# Designing a minibinder against an acyl carrier protein

The target, an acyl carrier protein from Actinomycetes: MNDSISARVRAIVGRLAKVDREIGGDDRLIEDLGLSSMALVELSVALESEFDLQPVGGDEAPADLATVADLEKLIAAAQSSATPAI

The starting binder, 91 residues long: NLSPEELEEALEEFRRLKRLLARRYRKKARRVYGNPGASEEEKRRLRRIKRNAKRFMRREAREIGDEDAEEIVEEFEEAMDEIDEEAEANQ

This is the structural model for those sequences.
């Protein structure tokens, strides 16, 4: 896992989650951090700006983001390649 | 039902989200309309982004259930159309 990406993601998540503790990779975005649907959209926009992401699939909530670590993995993959190698 | 404090927090968050989504869309619209070679796929994607943003804002306003949230949605929808006009004028 890229530690620079992890630190930047967790800083953004921490601002939005308003929890009074460190963010861990095993924290679930909804169940543990309490992010609302509006906050999840705010998170996605903030991450897009921070990492200069292209809009992938346009969209709204990504389908498979249960935890902070899942989010970090998605971003690391996106920064490695805009189109995955076959 | 939300308490008065919870409602005010939700409305403030909703206004912030309106501004965030409009600003994000303006950046995308300027990129697409400012590029004479923009593909039809890029234009379709821009239209989809706009439609999905409007639908999301409408859904959130219904969840809040307040007339001020409906006004925020109306302002958002007007802003999205104005953004397209601005971006086209600046080609």
């Amino acid at each position: 896992m890229n530690d620079s990406i992890s630190a930047r993601v967790r800083a953004i998540v921490g601002r939005l989650a308003k929890v009074d503790r460190e963010i861990g990779g095993d924290d679930r975005l909804i169940e543990d951090l309490g992010l609302s649907s509006m906050a999840l959209v705010e998170l996605s926009v903030a991450l897009e700006s921070e990492f200069d992401l292209q809009p992938v699939g346009g969209d709204e909530a990504p389908a498979d983001l249960a935890t902070v670590a899942d989010l970090e993995k998605l971003i690391a993959a996106a920064q490695s390649s805009a189109t995955p190698a076959i | 039902n939300l308490s008065p404090e919870e409602l005010e927090e939700a409305l403030e968050e909703f206004r912030r989200l309106k501004r965030l989504l409009a600003r994000r869309y303006r950046k995308k619209a300027r990129r697409v309309y400012g590029n004479p070679g923009a593909s039809e796929e890029e234009k379709r994607r821009l239209r989809r982004i706009k439609r999905n943003a409007k639908r999301f804002m409408r859904r959130e306003a219904r969840e809040i259930g307040d007339e001020d949230a409906e006004e925020i949605v109306e302002e958002f929808e007007e802003a999205m159309d104005e953004i397209d006009e601005e971006a086209e004028a600046n080609q």

The site includes a target helix bearing hydrophobic M38, V41 and V45 beside acidic E42 and E48. A loop through P55 then leads to G58, D59 and E60.

On binder helix 1, E13, F14, L17 and L20 cover the hydrophobic patch, R16 pairs with target E42, and R24 and K28 pair with target E48. Binder helix 2 adds F56 and its own E60 around target M38.

Every structure and binding outcome here comes from computation rather than experiment. Each variant carries substitutions in the parent, the best binder so far.

## Along the target helix

Is it correct that E13V, L20M and R24K together outperform the parent? No, they are predicted to underperform badly. In the parent, E13 touches target M38, L20 lies against target E42 and V45, and R24 forms a salt bridge with target E48. Lysine keeps the charge but has less reach, which may matter, though the variant cannot be placed reliably enough to tell.

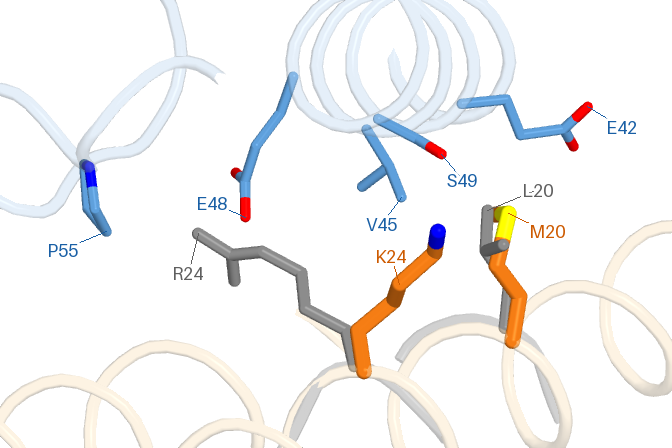
R24K and L20M overlaid on the parent's pose, with old side chains gray, new ones orange, and target E42, V45 and E48 blue. Only one of the repeated predictions is pictured each time, with dashes for its possible hydrogen bonds; some don't hold up in repeat predictions, and the text doesn't count them.

Does A10G with R24H and K28M make a stronger, weaker or unchanged binder? A far weaker one, by prediction, with no dependable pose. Binder A10 only grazes target M38, whereas R24 and K28 both pair with target E48. Losing their charges is a plausible cause, and glycine may also loosen the helix.

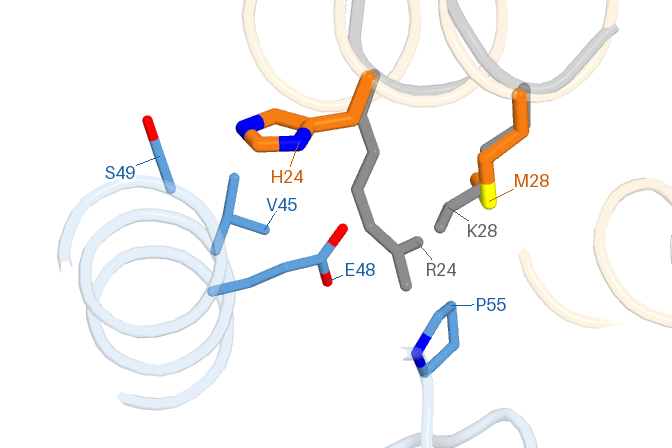
R24H and K28M overlaid on the parent's pose, near target V45, E48 and P55.

What is the expected outcome of L20I with N52D? Greatly diminished binding, with no clear placement. Isoleucine changes the shape resting on target E42 and V45, while aspartate adds charge where binder N52 brushes target G58. These contacts do not explain so large a loss.

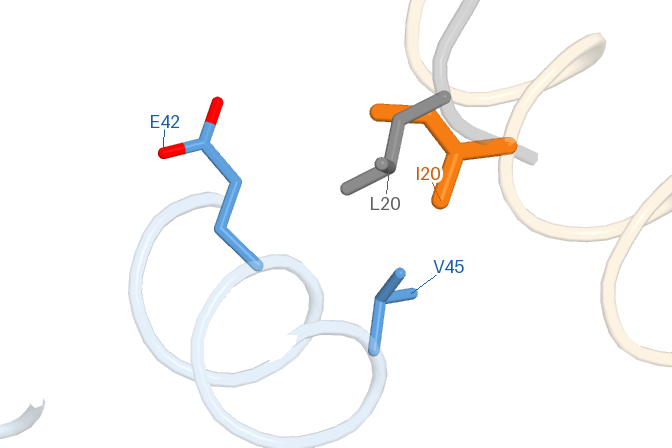
L20I beside target E42 and V45.

Does R24Q with N52D strengthen the binder's hold? No, predicted binding gets much weaker, and the pose is uncertain. Neutral glutamine cannot reproduce the salt bridge to target E48, although its effect cannot be separated from that of the new acid near target G58.

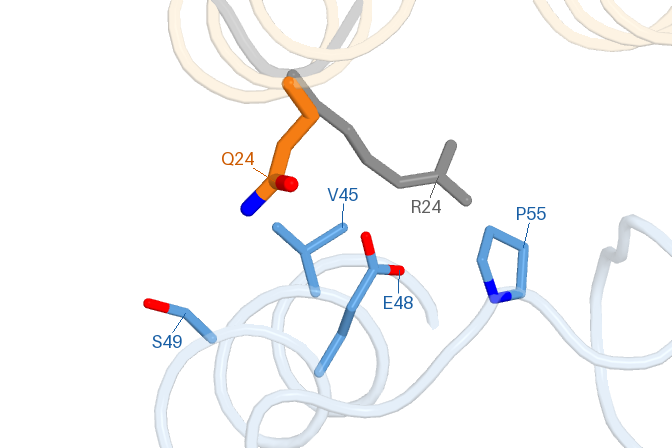
R24Q overlaid on the parent's pose, near target V45 and E48.

Does the binder bind better with E60S? No, it is predicted to bind far worse. Binder E60 hydrogen-bonds to target S37 and rests against M38. Serine is probably too short to do the same, and this substitution alone leaves the complex without a reliable arrangement.

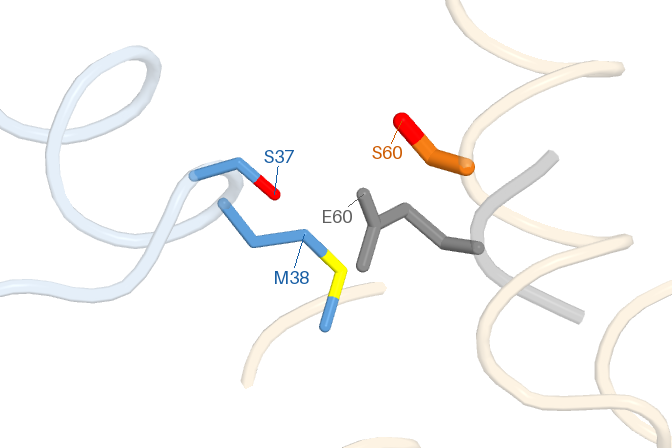
Binder E60S beside target S37 and M38.

## The target loop and neighboring helices

Is it correct that K28Y with A53D outperforms the parent? Yes, it is predicted to, and it becomes the parent. Binder position 28 trades its salt bridge with target E48 for packing against P55, a natural partner for an aromatic ring. Binder D53 hydrogen-bonds to the backbone of target G58, where alanine had no steady contact, and binder N52 settles against target G57. Either substitution could supply the gain.

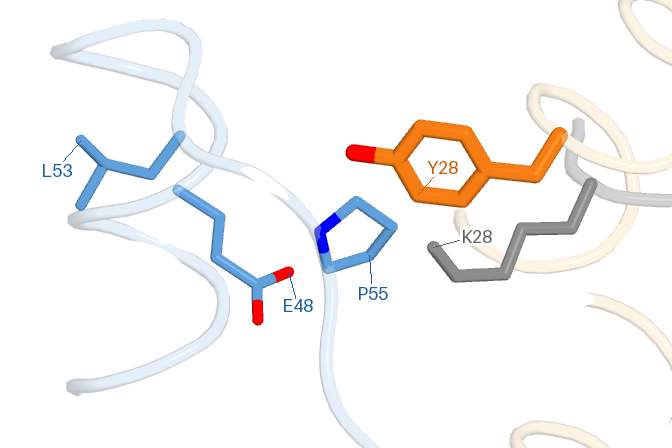
K28Y beside target E48, L53 and P55.

Is the E60D variant stronger, weaker or unchanged? It is predicted to be far weaker. Aspartate keeps the charge and the contact with target M38 but loses the hydrogen bond to target S37. Together with the serine result, this suggests that glutamate's reach matters.

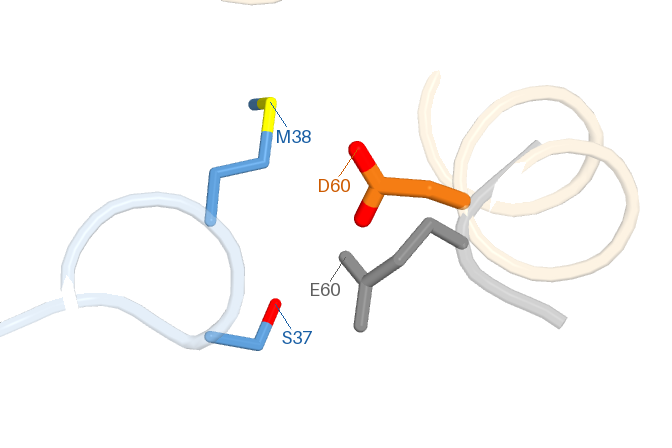
Binder E60D beside target S37 and M38.

What is expected from R24E with D53T? Sharply diminished binding, without a trustworthy pose. The parent's R24 touches target V45, pairs with E48 and hydrogen-bonds to the V56 backbone. Glutamate would probably repel target E48, while threonine may forfeit binder D53's bond to target G58.

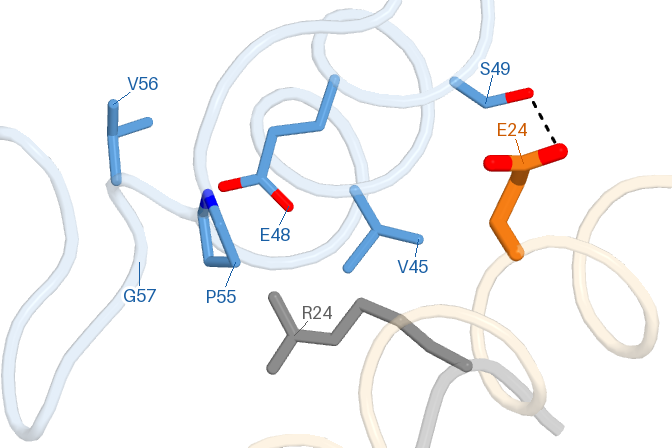
R24E beside target V45, E48 and V56.

Does R45Y with D53S tighten the hold on the target? No, computed binding gets weaker. Binder R45 lies against target Q54 and hydrogen-bonds to it, whereas tyrosine only skims Q54 and P55. Serine loses the bond to target G58, and binder N52 leaves target G57. A looser grip along the loop likely explains the decline.

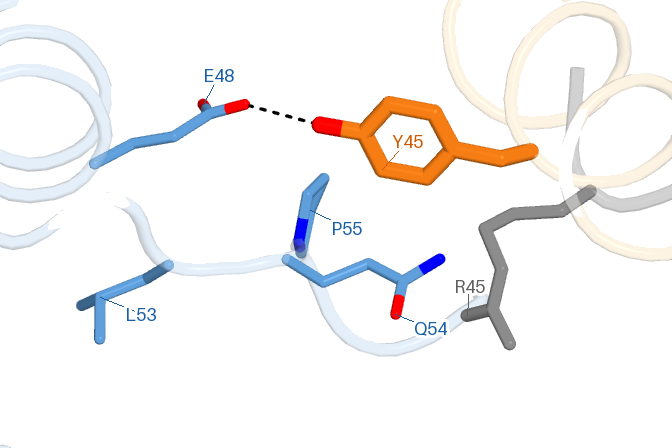
R45Y beside target Q54 and P55.

Is binding better with R24F and R55Y? No, the prediction is far worse, and no convincing complex emerges. The parent's arginines form salt bridges with target E48 and D59, respectively. Aromatic rings supply no positive charge, so they probably suit these acidic spots poorly.

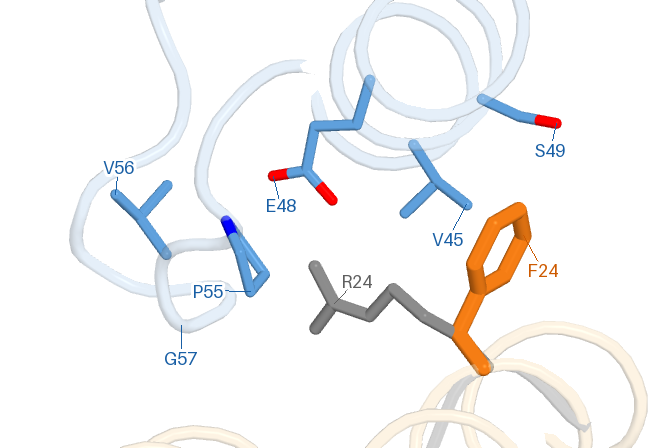
R24F overlaid on the parent's pose, near target V45, E48 and V56.

Is it correct that F56H outperforms the parent? No, it is predicted to underperform. Phenylalanine contacts target S37 and V41, histidine keeps only V41, and binder R45 also loses its packing against target Q54. The smaller, more polar ring seems to cover this largely hydrophobic surface less well.

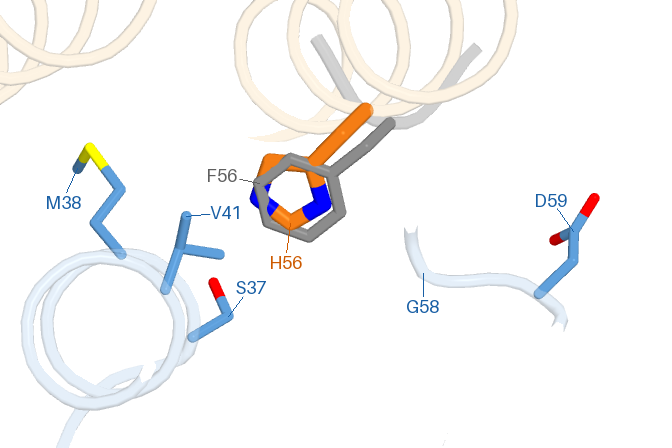
F56H beside target S37, M38 and V41.

Do L17F, R24Y and E60R leave binding stronger, weaker or unchanged? Much weaker, as modelled, with the pose unresolved. Phenylalanine may crowd target M38 and V41 where leucine fits, tyrosine removes the charge facing target E48, and arginine replaces the glutamate bonded to target S37. Any of these could contribute.

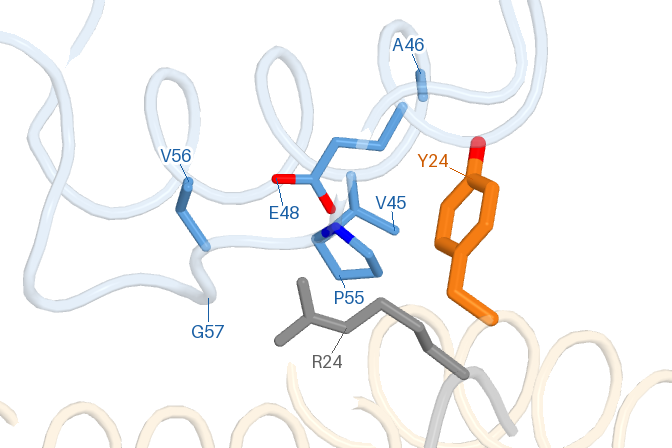
R24Y beside target V45, E48 and V56.

## Around target M38, P55 and D59

What is the expected outcome of A10L, L20I and N52D? Probably improved binding, and this variant becomes the parent. Leucine packs against target M38, which alanine hardly reaches, and isoleucine retains the contacts with target E42 and V45. Binder D52 stays against target G57, though it loses a hydrogen bond to target E60 and sits near the like charges of target D59 and E60. Elsewhere, binder E13 no longer lies close to target E42, and binder R45 loses its packing on target Q54.

L20I with N52D fared badly in the starting binder, so context matters. The difference could come from L10, from the inherited Y28 and D53, or from both.

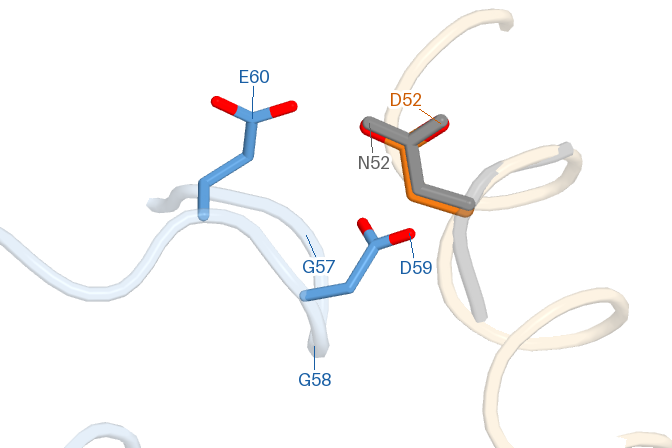
N52D beside target G57, G58, D59 and E60.

Does I49L strengthen the binder's hold? Yes, predicted binding strengthens, and the substitution is carried forward. Both side chains rest on target P55, so no new partner explains the gain. Leucine may fit the ring better, and it is generally more comfortable in a helix.

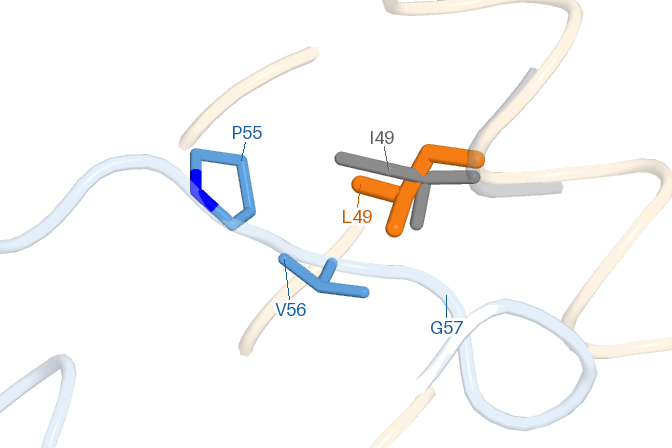
I49L beside target P55, V56 and G57.

Does the binder do better with E13L, Y28L and D52H? No, it is predicted to do far worse. In this parent, E13 hydrogen-bonds to target S36 and lies against M38, while leucine merely grazes M38. Binder L28 keeps target P55 but loses tyrosine's hydrogen bond and packing with E48. Binder position 52 shifts from target G57 and D59 to G58. Binder R24, D53 and R55 also lose polar links to target V56, G58 and D59, respectively, suggesting a widespread disturbance.

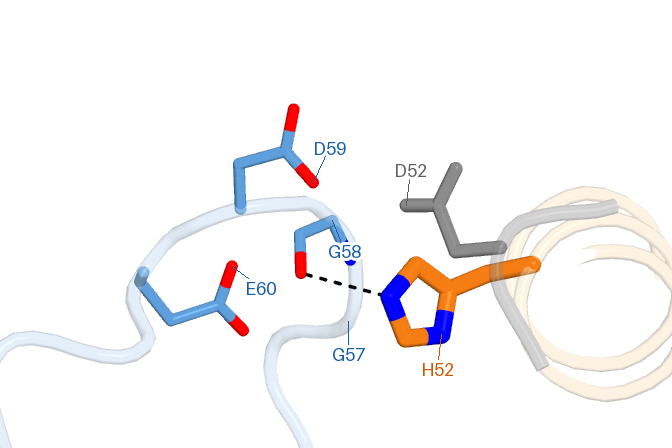
D52H beside target G57, G58, D59 and E60.

Is it correct that R24Y with D52K outperforms the parent? No, its predicted binding falls far short. Lysine gains salt bridges with target D59 and E60, and binder L21 and L49 gain contacts with target V41 and V56. Tyrosine still touches target V45 and hydrogen-bonds to E48, but lacks arginine's salt bridge and its links to target P55 and V56. Binder Y28 also loses target E48, and binder R55 its bridge to target D59. These losses apparently outweigh the attractive new charge pairing.

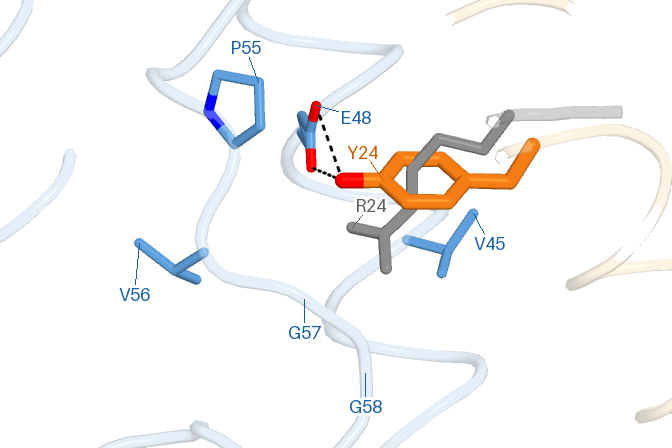
R24Y beside target V45, E48, P55 and V56.

## The whole interface

The best design carries A10L, L20I, K28Y, I49L, N52D and A53D, and is predicted to bind far better than the start.

Its sequence: NLSPEELEELLEEFRRLKRILARRYRKYARRVYGNPGASEEEKRRLRRLKRDDKRFMRREAREIGDEDAEEIVEEFEEAMDEIDEEAEANQ

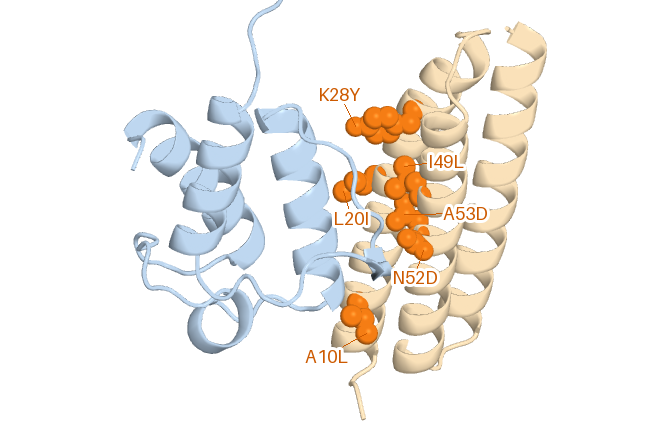
The final complex, with the target pale blue, the binder pale orange and the substituted side chains as orange spheres.

The predictions favor hydrophobic cover for target M38, V41 and V45, supplied by binder L10, F14, L17, I20 and F56. Along the loop, they favor binder Y28 and L49 against target P55, with binder D53 bonding to the target G58 backbone. Of the retained substitutions, only I49L is shown to help on its own.

Around this packing, they favor a glutamate at binder position 60 reaching target S37, and an arginine at position 24 linking target E48 to the loop. Binder R16 pairs with target E42, and binder R55 and R59 with target D59.

They argue against shortening binder E60 or replacing F56 with histidine. Every variant that replaces binder R24 also fares far worse, though always alongside other substitutions. New salt bridges appear to be a poor trade when the existing polar network is lost to make them.